# Redesigning a minibinder for a diphthamide synthase domain protein

A methionine lies amid a helical patch of leucines, glutamates and a lysine on the target, a diphthamide synthase domain-containing protein from the TACK group. A 65-residue minibinder faces this patch with its second and third helices. All structures and outcomes here are computational, not measured: each effect on binding reflects how a structure prediction model rates the interface.

Target sequence: MKRCVVIFSGGKESVFSLLEAKSQGYEIVDLLFLEKPGFSVHKVNLPAVKAVAKMLGYELKTISVGEEIEKDEGLIRYLREQERKGLNTLVTGNVKLEEHHEIYESLCERARLELVEPLKGLDTLELLMEYSKIDLQFMIIGIRDDELDSKWLGEIVTRQNFEGFLTDVLSRGIDPCGEYGEYHTLVTGLKEAKVSLRPVKIEKIDNNMNYILIDVLGNSNSF

Starting binder: MIIRFFFNLSDLEDLDDMSESDLREELRELYKEYKKALKGGPSKEDVKEFIEAILKIYRLIMKKD

Folding the sequences together gives this model.
């Protein structure tokens, strides 16, 4: 039996990586959120990330880690404990970041796991279009500087407004999936399954990230 | 080659007849040339035409469901 843990932020890539792992026959042992030091748009919205995981049928597991994830004793201990129970794979949502690959490959070596990156090497324009094709819905929760029009902050991208979103992304010349940090997302639905999220406040942090704080109102349907 | 899709889309009116696989291959080439155009500095009108072509291919791919 192929059994994996999925590194999960609730962003569109982490959700799609979960879906890809399921389609390949993996049993999903845990969705794992790594609480890293410093600021993270997803970390400040952890209740919303948990709601997304719940919409998808999972309870989110969280582990606080140090700056060097691949050397974090608590994380390695958890993964090795699961490996002894039959875990064999760690799944991440990396598309094209070499440093990300190296960090998680090193972690997997220490934990005796295989690293699987279902999205690695995919064209990010085509990947973004695939999200629309499968009716994945996502909120823009952070925008670095003005790399995307600030009107998108707090908006939910769906099939209905996808062409407008894609046009704006292409007009700005940024990575279509925001893979270099241009913008950040939180999934809010997949087909009929939705989580009700309300943007309540816009904030800015000193690395020029404009982001939102989100209230969870509830889930409407399960994945 | 950049010119075939970006500046004379009328030569490609057969796009409706292409398979999804062929449409995705053309999209990849179109996107690659779009990125070159952003770096090389063609007029804003040329970039707009590239974006419109990408959207047309996106719509055709969506129809293949």
């Amino acid at each position: 039996m192929k059994r994996c843990v999925v590194i999960f932020s609730g962003g569109k890539e982490s959700v799609f990586s979960l879906l890809e792992a399921k389609s390949q026959g993996y049993e999903i042992v845990d969705l794992l959120f790594l609480e890293k030091p410093g600021f993270s748009v997803h970390k400040v919205n952890l209740p919303a990330v948990k709601a997304v995981a719940k919409m998808l049928g999972y309870e989110l597991k969280t582990i606080s880690v140090g700056e060097e994830i691949e050397k974090d004793e608590g994380l390695i201990r958890y993964l090795r404990e699961q490996e002894r129970k039959g875990l064999n794979t760690l799944v991440t949502g990396n598309v094209k970041l070499e440093e990300h690959h190296e960090i998680y490959e090193s972690l997997c070596e220490r934990a005796r796991l295989e690293l699987v990156e279902p999205l690695k090497g995919l064209d990010t324009l085509e990947l973004l279009m695939e999200y629309s094709k499968i009716d994945l819905q996502f909120m823009i929760i952070g925008i670095r500087d003005d790399e995307l029009d600030s009107k998108w902050l707090g908006e939910i991208v769906t099939r209905q407004n996808f062409e407008g979103f894609l046009t704006d992304v292409l007009s700005r010349g940024i990575d279509p999936c925001g893979e270099y940090g241009e913008y950040h997302t939180l999934v809010t639905g997949l087909k009929e399954a939705k989580v009700s999220l309300r943007p309540v406040k816009i904030e800015k942090i000193d690395n020029n990230m404009n982001y939102i704080l989100i209230d969870v109102l509830g889930n409407s349907n399960s994945f | 080659m950049i010119i075939r899709f970006f500046f004379n889309l009328s030569d490609l009116e057969d796009l409706d007849d292409m398979s999804e696989s062929d449409l995705r291959e053309e999209l990849r080439e179109l996107y690659k040339e779009y990125k070159k155009a952003l770096k090389g500095g063609p007029s804003k009108e040329d970039v707009k035409e590239f974006i419109e072509a990408i959207l047309k291919i996106y719509r055709l791919i969506m129809k293949k469901d």

Residues numbered up to 65 are the binder's, and higher numbers are the target's. Each round modifies the best design so far and is compared with it.

## Round 1: Y34W, Y58F, R59E, M62I

Y34 hydrogen-bonds to the L170 backbone. Y58 lies against M129, S132, F162 and E163 and hydrogen-bonds to S132. R59 forms a salt bridge with E163, and M62 touches K133 and R159.

The variant scores far below the start. Both hydrogen bonds vanish, and E59 and I62 lose contact. Placing an acid near E163 probably adds to the cost.

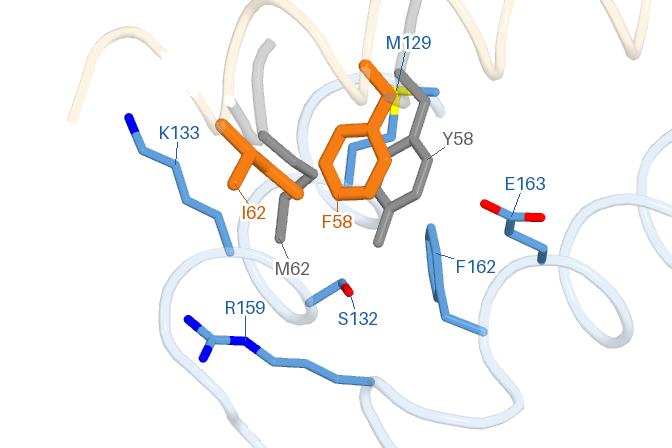
Y58F and M62I near M129, S132, K133 and F162, with old side chains gray, new ones orange and target residues blue. In every panel, a dashed line is a polar contact in that particular model; some don't hold up in repeat predictions, and the text doesn't count them.

## Round 2: E26T, E33A, L38R, K63A

L38 grazes G173, while the other three have no steady target contact.

The calculation favors this set, and all four substitutions are kept. R38 rests against G173 and hydrogen-bonds to the S171 backbone. Arginine suits exposed carbonyls at a helix end, a plausible but unisolated source of the gain.

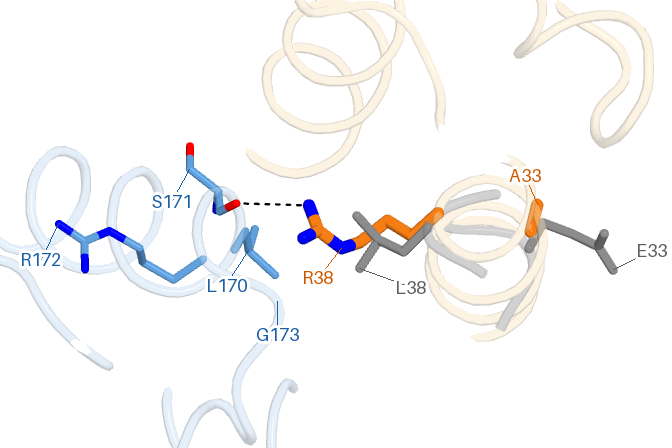
L38R and E33A, with target residues L170 to G173.

## Round 3: R24K, L60A, D65N

R24 bridges to E126 and E130 but sits near the like-charged K133. D65 pairs with K133, and L60 is off the interface.

Predicted binding is better, so these three also carry forward. K24 keeps the E130 bridge and leans on E126, while N65 touches K133 without a charge pair. The contacts do not explain the gain.

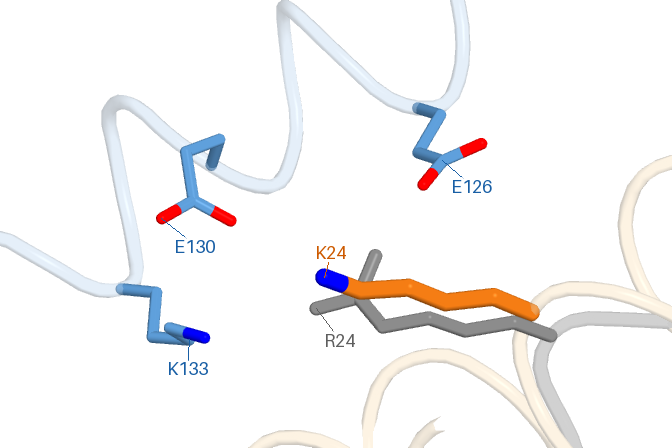
R24K beside E126, E130 and K133.

## Round 4: E20I, K24R, R28K, L55R

E20, K24 and R28 pair with K133, E130 and E126 respectively. L55 rests against E163.

By the model, this variant is less likely to bind. R55 bridges to E163 and hydrogen-bonds to T167, but helix 2 loses its salt bridges, which may outweigh those additions.

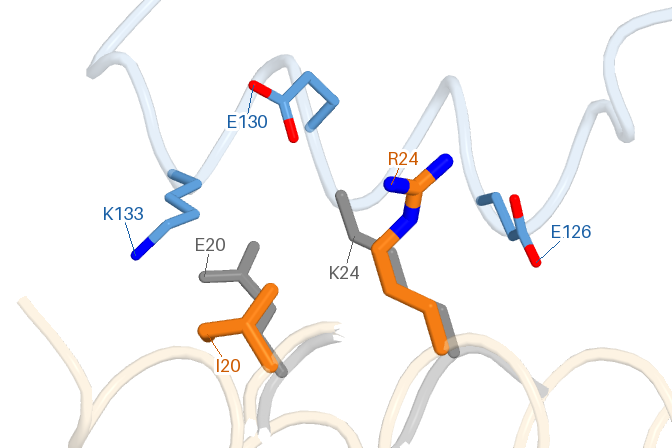
K24R and E20I near E126, E130 and K133.

## Round 5: F5Y, P42A, K64V

These residues, in helix 1, a loop and helix 3, make no lasting target contact.

The variant scores about level with the best design so far and is not kept. The replacements also stay clear of the target, which probably explains the tie.

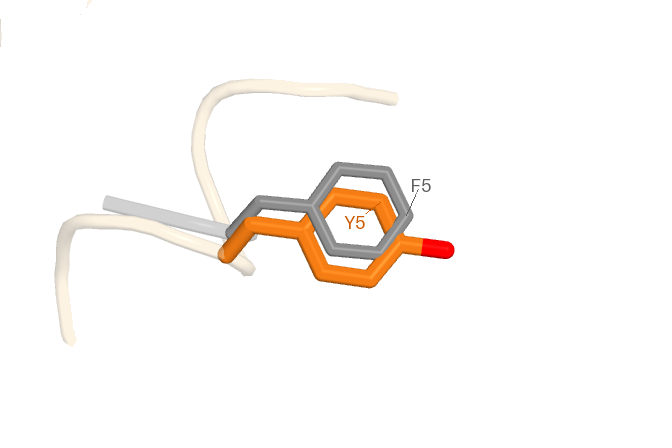
F5Y, with no target residue close enough to draw.

## Round 6: Y31W, R38F, Y58V

Y31 covers L125 and P176, R38 bonds to the S171 backbone, and Y58 meets M129, S132, F162 and E163.

The calculation disfavors the combination. W31 adds contact with L170, but the F38 side chain cannot hydrogen-bond and V58 reaches only M129. Valine is probably too small for the tyrosine's space.

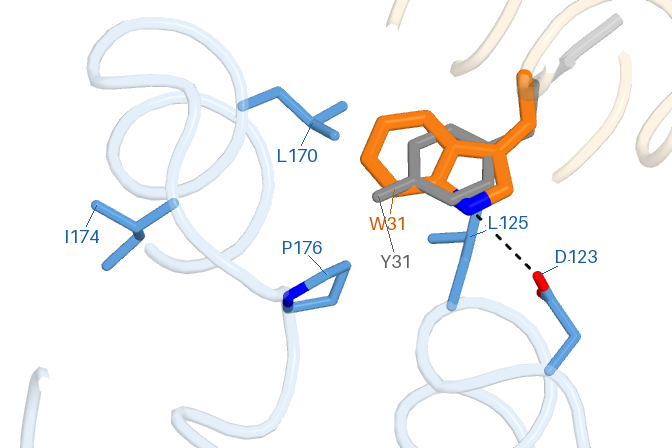
Y31W among L125, L170 and P176.

## Round 7: Y34F, L55Q, I61R

Y34 sits against L170, L55 meets E163, and I61 brushes M129.

Predicted binding is much worse. Q55 hydrogen-bonds to T167 and R61 bridges to E130, but F34 loses contact and the K24 and R38 polar links disappear. R61, close to K133, may displace K24 from E130.

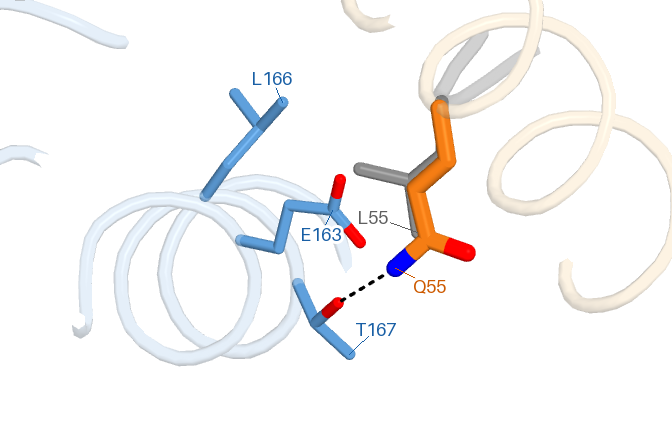
L55Q near E163, L166 and T167.

## Round 8: E20A, L27Q, R38Y, R59L

E20 and R59 hold salt bridges to K133 and E163. L27 nestles against L125, E126 and M129, and R38 reaches S171 and G173.

This design scores far below the best design so far. Both bridges go, and positions 34 and 38 leave the target. Q27 hydrogen-bonds to D123, but its amide likely suits L125 and M129 poorly.

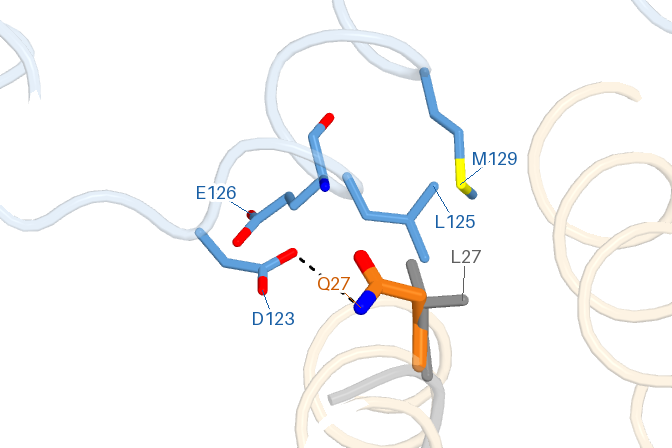
L27Q with D123, L125, E126 and M129.

## Round 9: R28I, R38K, Y58H

R28 pairs with E126, R38 bonds to the S171 backbone, and Y58 bonds to S132.

The model rates binding as less likely. H58 keeps the S132 bond and adds one to E163. However, I28 cannot form a salt bridge, K38 only skims G173, and Y34 releases L170, so the cost may lie along helix 2.

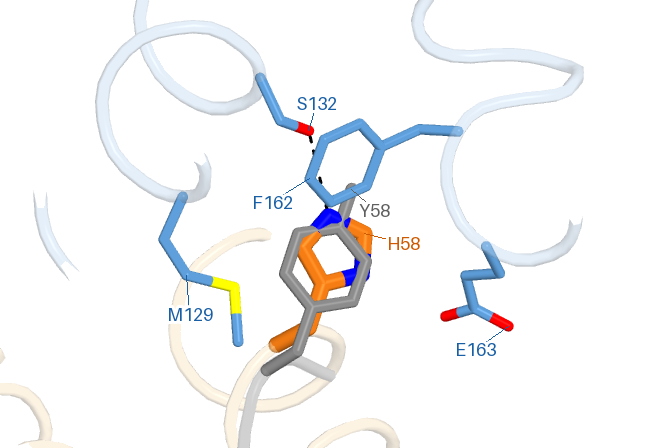
Y58H among M129, S132, F162 and E163.

## Round 10: R28F, Y31V, I51T, I54W

R28 bridges to E126, and Y31 covers L125 and P176. I51 touches T167, L170 and S171, while I54 meets L125 and L170.

The set is strongly disfavored by the calculation. The E126 bridge goes, V31 leaves L125 and P176, and T51 retains only T167. W54 reaches L166, T167 and L170, but its bulk may shift the helices.

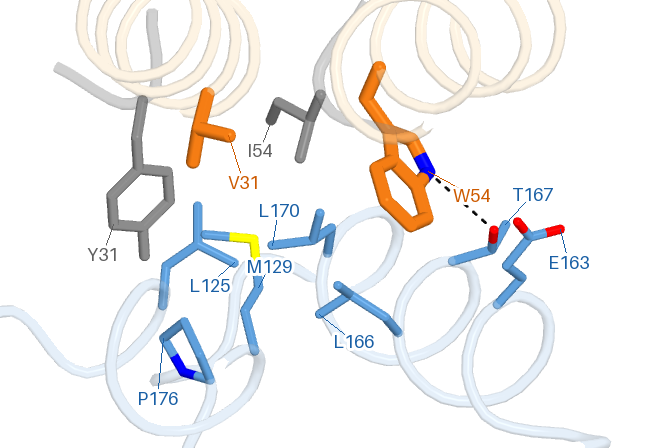
I54W and Y31V near L125, L166, T167, L170 and P176.

## Round 11: K24A, Y34F, I51V, N65P

K24 pairs with E130, Y34 bonds to the L170 backbone, I51 lies along T167, L170 and S171, and N65 touches K133.

Predicted binding is essentially unchanged, and the variant is not adopted. F34 and V51 still touch L170, and R38 gains a bond to its backbone. The K24 charge and Y34 hydroxyl appear dispensable here, so losing that hydroxyl is unlikely to explain round 7 alone.

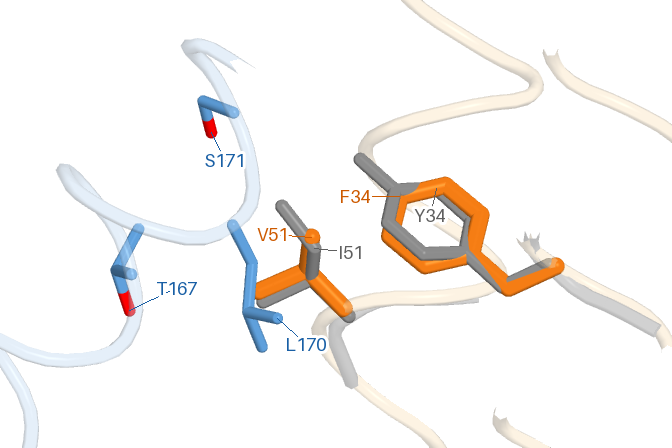
I51V and Y34F beside T167, L170 and S171.

## Round 12: L15F, D17K, Y31K, E52A

Only Y31 steadily contacts the target, at L125 and P176.

The variant scores below the best design so far. K31 gains a salt bridge with D123 but loses P176. A flexible chain probably covers this nonpolar surface less well than a ring, though the other substitutions could affect the fold.

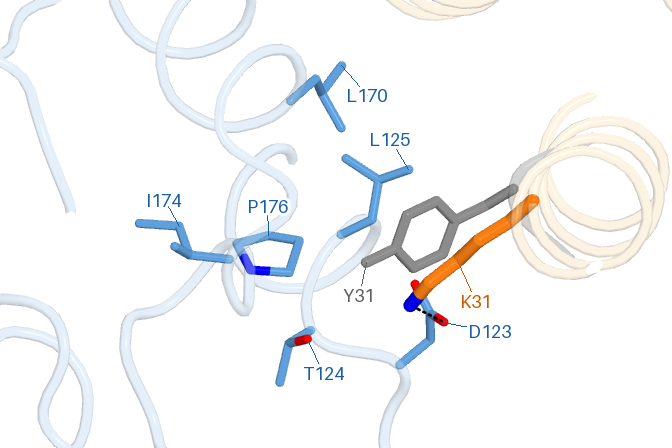
Y31K near D123, L125 and P176.

## Round 13: L27W, I51L, L55S

L27 touches L125, E126 and M129, I51 touches T167, L170 and S171, and L55 touches E163.

By the model, binding becomes far less likely. W27 loses E126, L51 loses T167, and Y58 slips off E163, though S55 still meets it. The altered shapes may spoil a close fit.

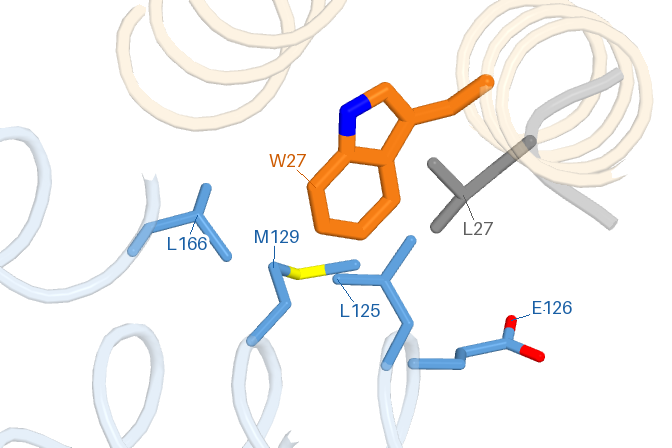
L27W against L125, E126 and M129.

## Round 14: Y31R, V47S, I54M

Y31 and I54 share L125 and also reach P176 and L170 respectively. V47 just reaches S171.

This variant is predicted to bind worse. R31 keeps the tyrosine's partners and bonds to D123 and T124, but approaches the positive K96. M54 loses L125 and S47 makes no steady contact. Repulsion and thinner packing could both contribute.

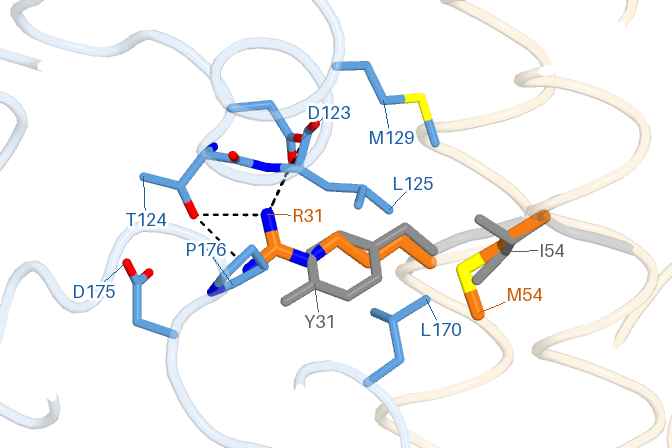
Y31R and I54M near D123, T124, L125, L170 and P176.

## Round 15: Y31E, I54L, Y58F, R59L

Y31 and I54 cover L125, Y58 bonds to S132, and R59 pairs with E163.

The result scores far below the best design so far. The model cannot place the binder reliably, so no new contacts can be read. An acid near D123 and the removal of polar groups at 58 and 59 are possible causes.

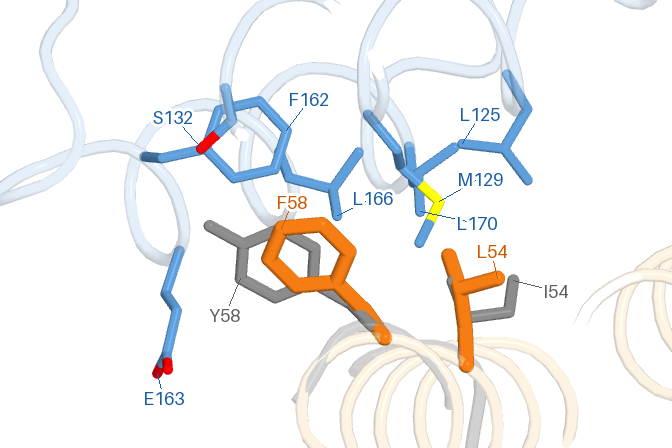
Y58F and I54L with L125, M129, S132, F162 and L170.

## Round 16: K24R, Y31R, L55Y, M62L

K24 pairs with E130, Y31 covers L125 and P176, L55 meets E163, and M62 spans K133 and R159.

The calculation heavily disfavors these substitutions. R24 bridges to E126 and E130, R31 bridges to D123 and D175, and Y55 adds L166. Yet R31 again nears K96, L62 loses R159, and N65 leaves K133. The extra salt bridges apparently cannot offset a disturbed fit.

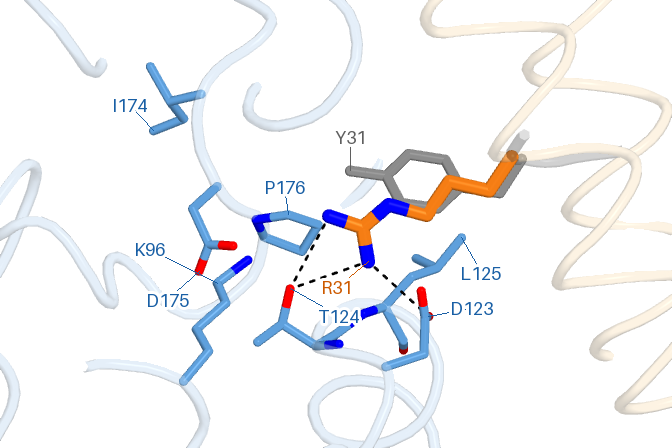
Y31R among K96, D123, D175 and P176.

## The final design

The best design comes from round 3. It carries R24K, E26T, E33A, L38R, L60A, K63A and D65N, scores above the start, and has a confidently predicted interface.

Final binder: MIIRFFFNLSDLEDLDDMSESDLKETLRELYKAYKKARKGGPSKEDVKEFIEAILKIYRAIMAKN

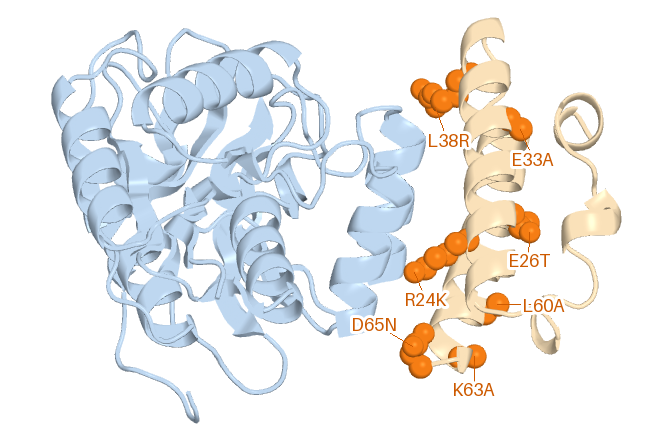
The final complex, with the target pale blue, the binder pale orange and side chains that differ from the start as orange spheres.

## What this target wants

The predictions favor a nonpolar center, with L27, I51, I54 and L55 fitted to the surface running from L125 and M129 to E163 and L170. They favor tyrosine at 31, over L125 and P176, and at 58, where it lies against F162 and bonds to S132. An aromatic ring at 34 suits L170, and M62 reaches K133 and R159.

Around the rim, they favor an acid at 20 for K133, arginines at 28 and 59 for E126 and E163, and arginine at 38 for the backbone near S171. Positions 24 and 65 seem more tolerant.

The calculations argue against charge at 31, tryptophan at 27 or 54, and trading central nonpolar residues for extra polar bonds. Because substitutions always come in groups, each single-position preference remains an inference.